# Nanobody substitutions at the HigB-2 toxin interface

Target, the toxin HigB-2 from Enterobacterales: MEYLLFIETPVFSRERAELLTDDEFRQLQEHLLKNHEQGSTISATGGCKKIRWQREGMGKRGGVRIIYYTITQTGRLYLLLIYPKNKKDDLTPKEKEVLKAISNKLQ

Starting nanobody (VHH): QLQLVESGGGLVQAGGSLRLSCTASGSAYVMGWFRQGPGKEREFVAYINLLTDITYYADSVKGRFTISRDNAKNTLYLQMNSLKSEDTAVYYCAAISVGGLEFDVWGKGTRVTVSS

Predicted complex (target, then binder):
């Protein structure tokens, strides 16, 4: 059974609503259900992953980048950040420390 | 523990401009501004996500207010242009602390009065 419980932080919810329609977000969740294990692990974040997602009709090159954290034992996927992929390249060490504090709290 | 100190409030005529500042004593995930007008509930004004630089504005201030930050000074700014009498309020700096999920740190506020 391919089921994940998607958990949004309140900031993620506000920001994805500005970037995606509800239907596009449903499609993103379907994409993550199939592909979350293939995201790139971000070093020094306690295991946060990043993945790019783009769907036809968005009109933007590169689509969005999603940062998320998965607890495999409980089937939970925490949606932490979403932003246009060309807005930000790499997280700074300080930004990674913030993500690590968040992921530690989620464990 | 994270503390927030606002400054820059004052009296300004309608159509004028004012810049608010908020200095943080530590790290935050998100910083923003709320306001409370006379006899009204506190309302959201703007925020910036400190990880992504994404900004968000309430409709009532969009196009007139700009939120920005100076990481070196650990300071958040709110540039308020084209001020209206309905912008009269106590303005509060707020933050989501590292590891927090909601705005959990608040400043004491700075008063802005817009005279007609």
């Amino acid at each position: 059974m391919e089921y994940l419980l998607f958990i949004e932080t309140p900031v993620f919810s506000r920001e994805r609503a500005e970037l995606l329609t509800d239907d596009e977000f449903r499609q993103l969740q379907e994409h993550l259900l199939k592909n979350h294990e293939q995201g790139s692990t971000i070093s020094a974040t306690g295991g946060c992953k990043k993945i790019r997602w783009q769907r036809e009709g968005m009109g933007k090159r590169g689509g969005v980048r999603i940062i998320y954290y998965t607890i495999t034992q409980t089937g939970r996927l925490y949606l932490l950040l979403i932003y246009p992929k060309n807005k930000k390249d790499d997280l700074t060490p300080k930004e990674k420390e913030v993500l690590k504090a968040i992921s530690n709290k989620l464990q | 523990q994270l503390q927030l100190v606002e400054s820059g409030g004052g009296l300004v005529q309608a159509g004028g401009s004012l810049r608010l500042s908020c200095t943080a004593s530590g790290s935050a995930y998100v910083m923003g501004w709320f306001r409370q007008g006379p006899g009204k509930e506190r309302e959201f004004v703007a925020y910036i996500n400190l990880l992504t630089d994404i900004t968000y504005y309430a409709d009532s201030v969009k196009g007139r207010f700009t939120i920005s930050r100076d990481n070196a000074k650990n300071t958040l700014y709110l540039q308020m242009n084209s001020l209206k009498s309905e912008d009269t309020a106590v303005y509060y700096c707020a933050a989501i602390s590292v590891g927090g999920l909601e705005f959990d740190v608040w400043g004491k506020g700075t008063r802005v009065t817009v005279s007609s």

The site on the toxin comprised a largely charged helix from Pro10 to Glu18, a strand carrying Leu81 and Tyr83, a loop with Lys87 and Lys88, and a C-terminal helix presenting Val98 and Ile102. All structures and binding changes described here were computed, not measured in the lab.

Numbering is sequential along each chain and follows no antibody scheme. Below, toxin residues are marked "target", and all others belong to the nanobody. Each mutant was made from the incumbent, the best design so far, and its substitutions were kept only if it displaced that design.

## The charged helix and the strand

Tyr47Val/Asp53Ser/Phe103His sharply reduced predicted binding relative to the starting design. Tyr47 had rested against target Glu15 and hydrogen-bonded to it, whereas Asp53 and Phe103 only grazed the toxin. Valine cannot make that bond, a plausible cause, but the mutant had no reliable pose to inspect.

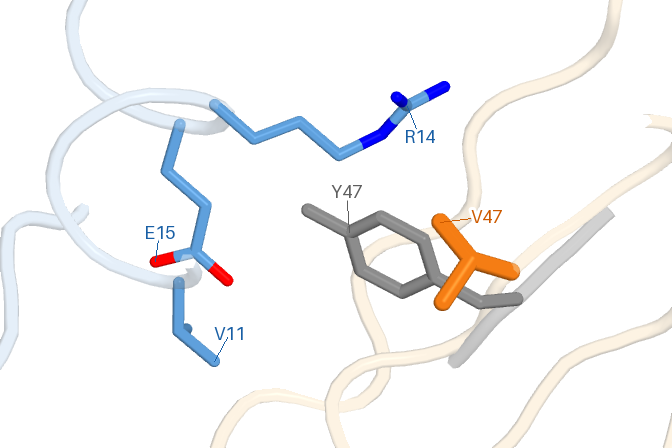
Tyr47Val beside target Val11, Arg14 and Glu15, with the old side chain gray, the new one orange and target residues blue. The close-ups each come from a single predicted structure, whose polar contacts are dashed; the text counts only contacts that most of the models share.

Against the incumbent, Val30Ile/Thr52Ser/Ile54Arg lost on predicted binding. Ile30 still met target Val11, but Ser52 and Arg54 made only glancing contacts where their predecessors had packed against target Glu15, Leu81, Tyr83 and Lys87. That loosening probably accounted for the loss.

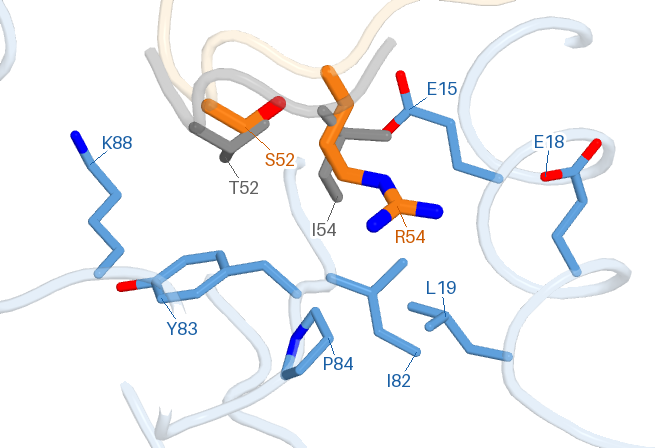
Ile54Arg and Thr52Ser among target Glu15, Glu18, Tyr83 and Lys88.

## The hydrophobic patch around target Leu81

With Tyr29Leu, the nanobody was predicted to bind less readily. Tyr29 had spanned target Leu81 and Ile102; leucine kept the latter but traded the former for target Val11. Val30 also lost its packing and Tyr47 its hold on target Glu15, suggesting that the ring helped seat the wider interface.

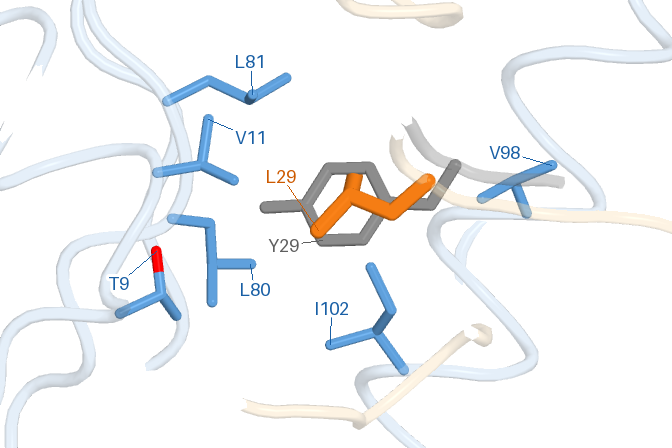
Tyr29Leu with target Val11, Leu81 and Ile102.

Tyr29Asp came out far behind the incumbent in the predictions. No dependable bound arrangement emerged. A short, charged side chain presumably could not replace the ring against target Leu81 and Ile102, since burying a carboxylate among nonpolar groups is costly.

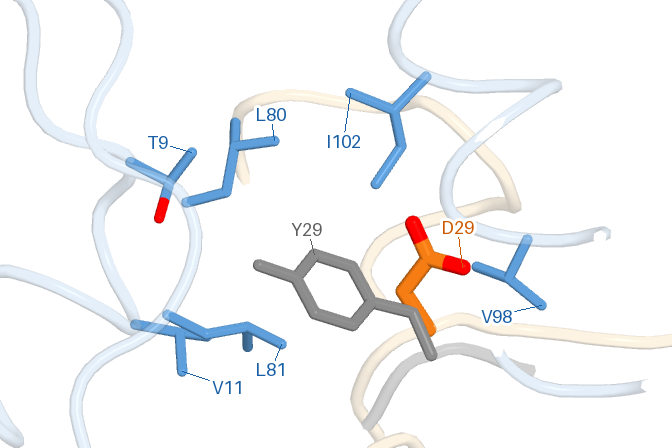
Tyr29Asp with target Leu81, Val98 and Ile102.

Thr52Ser alone did essentially nothing to predicted binding. Serine, lacking threonine's methyl group, kept target Tyr83 and released target Leu81. That contact seemed dispensable, which pointed to the other substitutions as the trouble in Val30Ile/Thr52Ser/Ile54Arg.

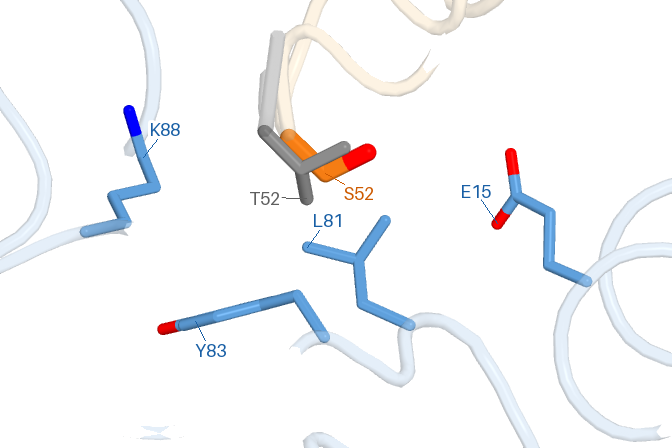
Thr52Ser near target Leu81 and Tyr83.

Tyr29Phe tied with the incumbent on computed binding. Phenylalanine retained target Leu81 and Ile102 and added target Val98. Taken with the leucine and aspartate mutants, this implied that position 29 needed its aromatic ring but could spare the hydroxyl.

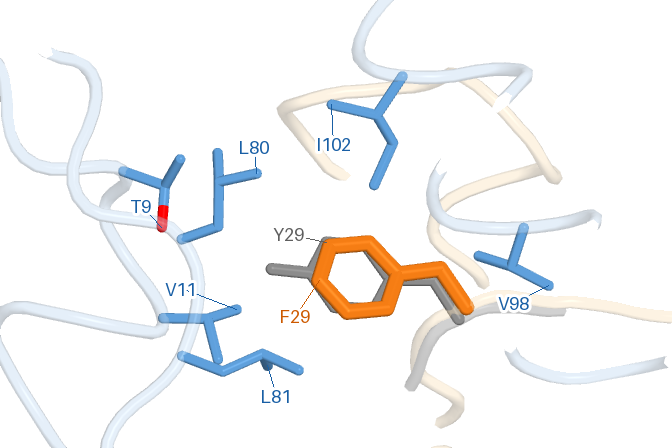
Tyr29Phe with target Leu81, Val98 and Ile102.

Carrying Leu51Asn/Ile96Leu/Phe103Ser, the nanobody was expected to bind far less readily. It could not be placed on the toxin with confidence. Leu51 had nestled among target Leu81, Glu95, Val98 and Leu99, while Ile96 and Phe103 were marginal, so a polar asparagine in that mostly nonpolar pocket was the likeliest cause.

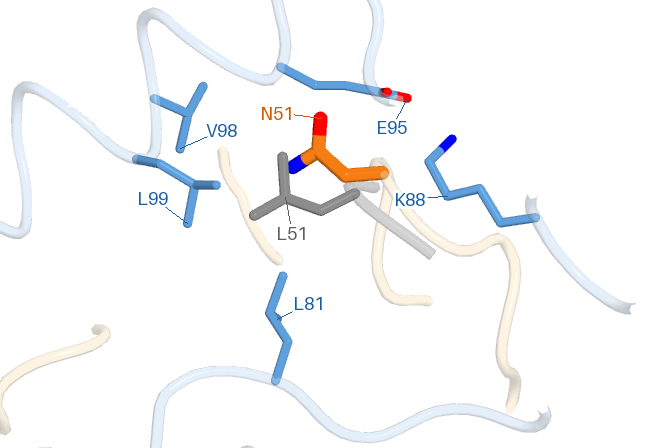
Leu51Asn laid onto the earlier pose, near target Leu81, Glu95, Val98 and Leu99.

## The CDR3 edge and the CDR2 face

Gly100Val came out ahead on predicted binding and became the incumbent. Neither glycine nor valine held a steady contact with the toxin, but neighboring Leu101 gained packing against target Thr9. Valine may have shifted the CDR3 loop by restricting its backbone, though the contacts did not establish this.

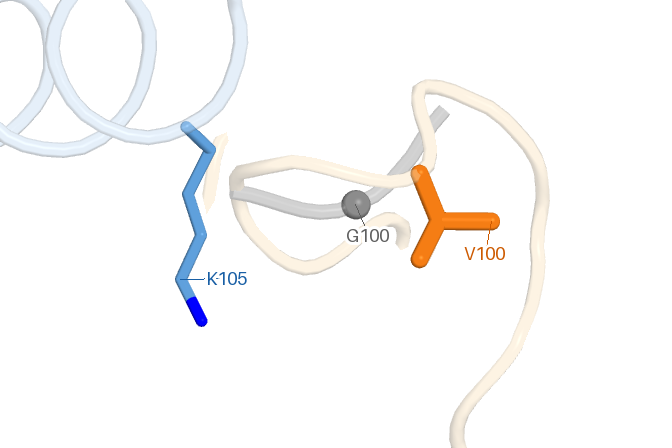
Gly100Val near target Lys105.

Met31Leu/Ile54Ser/Thr55Ala reduced modelled binding relative to the new incumbent. Positions 31 and 55 had no steady contacts before or after. Ile54 had lain against target Glu15, Tyr83 and Lys87, and serine merely brushed the last of these, so lost nonpolar bulk was a reasonable explanation.

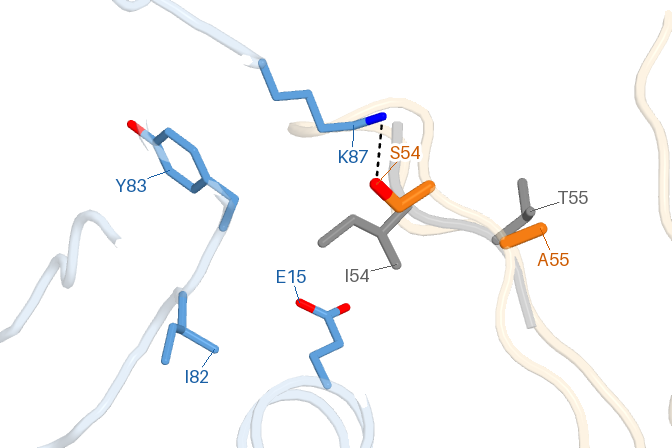
Ile54Ser and Thr55Ala with target Glu15, Tyr83 and Lys87.

Against the incumbent, Leu51Trp lost heavily on predicted binding. Tryptophan kept all of leucine's partners, including the backbone hydrogen bond with target Lys88, and added packing against target Lys88 and Leu91. However, Tyr29, Tyr47 and Thr52 each lost a contact while others formed elsewhere. The bulky indole may have pushed the nanobody into a poorer fit despite touching more of the toxin.

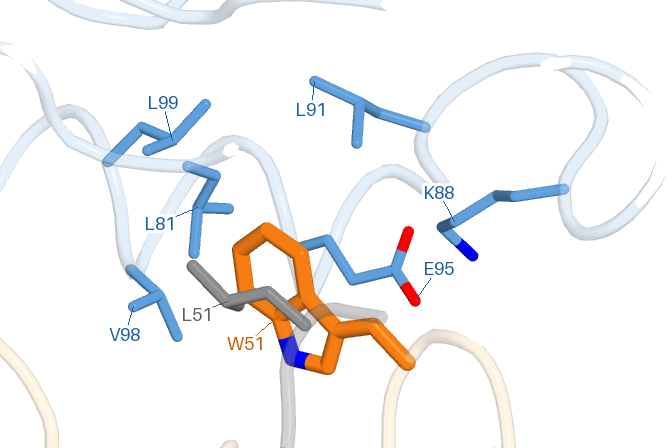
Leu51Trp among target Leu81, Lys88, Leu91, Glu95, Val98 and Leu99.

With Tyr47Lys/Asp53Trp/Ile54His, the nanobody was computed to bind much less readily. No trustworthy pose was found. In the incumbent, Tyr47 covered target Val11, Arg14 and Glu15, and Ile54 also leaned on target Glu15. Replacing both probably undermined this face, and lysine may have been repelled by target Arg14.

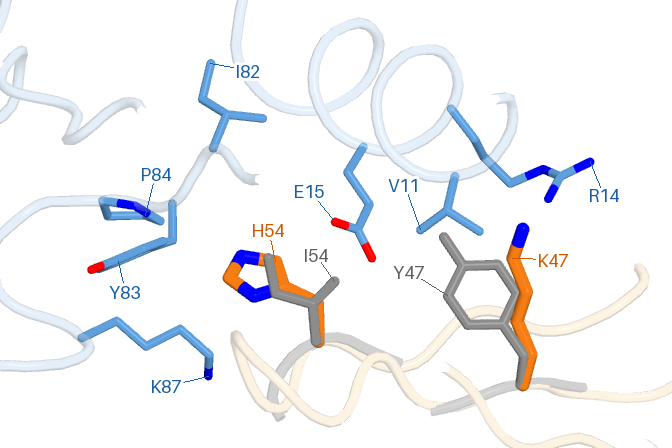
Ile54His and Tyr47Lys laid onto the earlier pose, near target Arg14, Glu15 and Tyr83.

Ile54Arg/Thr55Ala/Val98Pro was predicted to fall behind the incumbent. Arg54 left isoleucine's partners for target Leu19 and Pro84, and Tyr47 stopped packing against target Glu15. Pro98 kept target Ala101 but exchanged target Ile102 for target Val98. Arginine again looked a poor stand-in for Ile54, although the proline could have contributed.

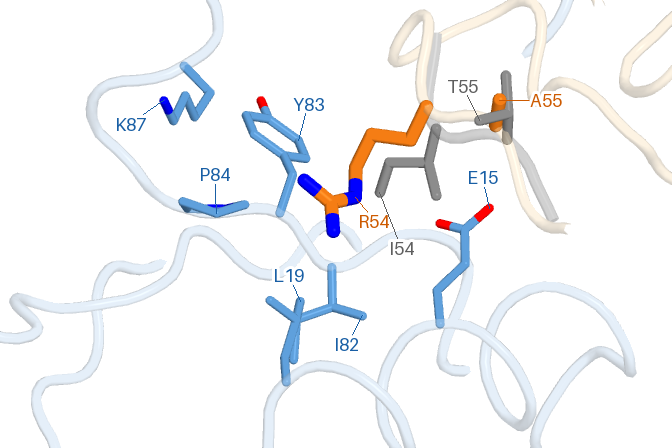
Ile54Arg and Thr55Ala with target Glu15, Leu19, Tyr83 and Pro84.

Thr55Ala alone left predicted binding essentially unchanged. Neither residue steadily touched the toxin, so this substitution probably had not driven the earlier losses. Ile54 lost its packing against target Glu15 and Tyr83 here while Tyr29, Phe44 and Tyr56 found new contacts, a caution against reading too much into any one contact.

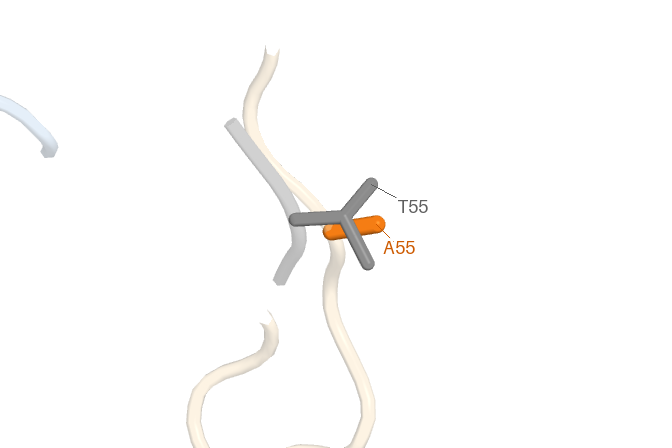
Thr55Ala, with no target residue close enough to draw.

## CDR1 and the central contacts

Ala28Gly/Met31Leu/Val100Gly won on predicted binding and became the incumbent, restoring the original glycine at position 100. Gly28 and Leu31 made no steady contact, and Gly100 only skimmed target Ile102. Elsewhere, Tyr29 gained target Val98, Phe44 gained target Arg14 and Glu102 gained target Pro10, while contacts with target Leu80, Leu99 and Ala101 were lost. The benefit was probably indirect, perhaps through the positioning of CDR1, and could not be assigned to one substitution.

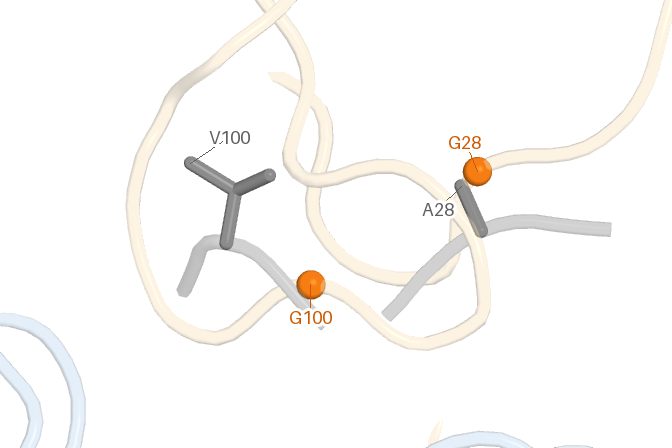
Val100Gly and Ala28Gly, with no target residue close enough to draw.

Bearing Tyr47Met/Asp53Ile/Tyr56Gln, the nanobody was expected to bind less readily. Methionine still covered target Val11 and Arg14 but lost tyrosine's packing and hydrogen bond with target Glu15. Gln56 moved from target Arg14 to that glutamate and Thr52 gained a hydrogen bond to it, apparently without compensating. Ile53 made no steady contact.

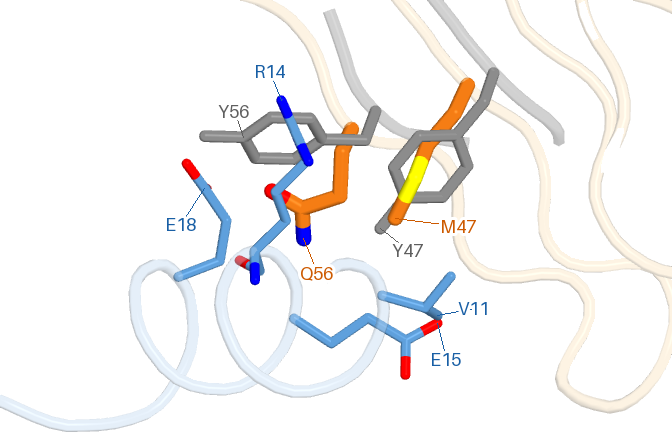
Tyr47Met and Tyr56Gln with target Val11, Arg14, Glu15 and Glu18.

Val30Pro came out far behind the incumbent on computed binding. Valine had sat against target Val11, and the mutant yielded no convincing complex. Proline lacks a backbone amide hydrogen and constrains the chain, so it may have distorted the segment that also presented Tyr29.

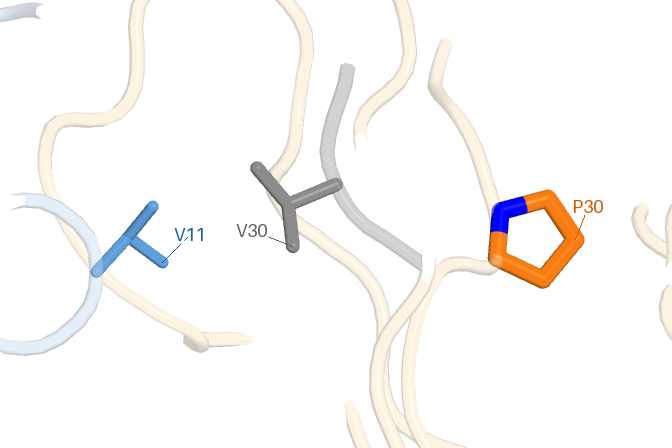
Val30Pro laid onto the earlier pose, beside target Val11.

Asn49Leu/Leu51Met/Val98Tyr greatly reduced predicted binding. Met51 preserved leucine's contacts and added target Leu99, and Tyr98 still met target Val98. Leu49 touched target Leu81 but gave up asparagine's hydrogen bond to target Glu15, and Thr52 and Ile54 each lost some packing. Depriving that carboxylate of a donor was a plausible cause, though it was not tested alone.

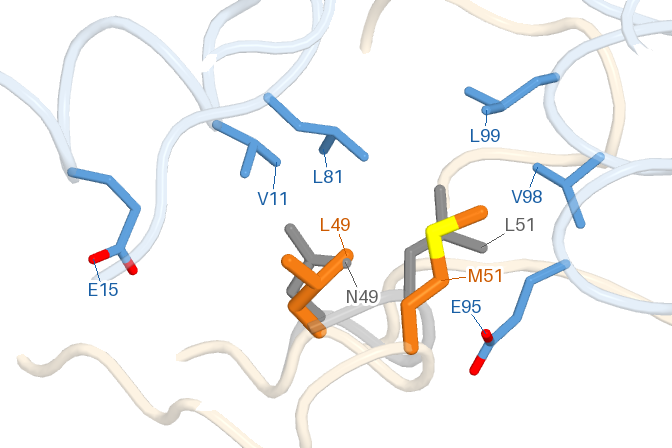
Leu51Met and Asn49Leu with target Glu15, Leu81, Val98 and Leu99.

Against the incumbent, Leu51Trp/Thr52Arg/Gly99Glu lost by a wide margin on predicted binding. Its placement on the toxin was too uncertain to read contacts from. Leu51Trp had already been damaging alone and may have sufficed, while arginine could have crowded the space Thr52 occupied against target Leu81 and Tyr83.

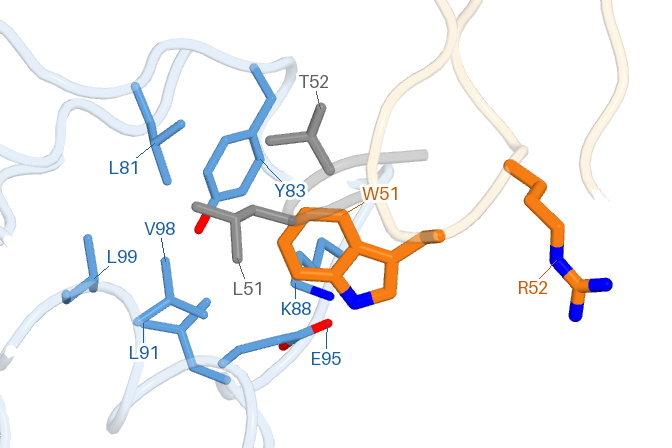
Leu51Trp and Thr52Arg laid onto the earlier pose, near target Leu81, Tyr83, Lys88 and Glu95.

## The whole interface

The best design overall was the Ala28Gly/Met31Leu/Val100Gly mutant: QLQLVESGGGLVQAGGSLRLSCTASGSGYVLGWFRQGPGKEREFVAYINLLTDITYYADSVKGRFTISRDNAKNTLYLQMNSLKSEDTAVYYCAAISVGGLEFDVWGKGTRVTVSS

Because position 100 had reverted, it differed from the start only by Ala28Gly/Met31Leu. That pair made predicted binding far better, and the modelled interface was moderately confident.

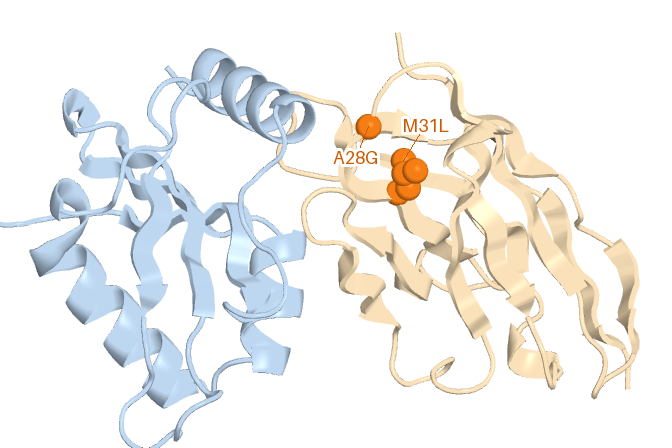
The final complex, with the target pale blue, the nanobody pale orange and side chains that differ from the start as orange spheres.

On the toxin's hydrophobic patch, the predictions favored an aromatic ring at nanobody position 29, either tyrosine or phenylalanine, and leucine at 51. Along the charged helix, they favored Val30 against target Val11 and, judging from combined substitutions, the hydrogen-bond donors Tyr47 and Asn49 at target Glu15, with nonpolar Ile54 alongside. Position 52 accepted threonine or serine, and position 55 tolerated alanine.

The predictions disfavored leucine or aspartate at 29, proline at 30 and tryptophan at 51, as well as combinations that removed a donor to target Glu15 or put polar side chains at 51 or 54. The predicted gains came from keeping the main contact residues and altering neighbors that scarcely touched the toxin.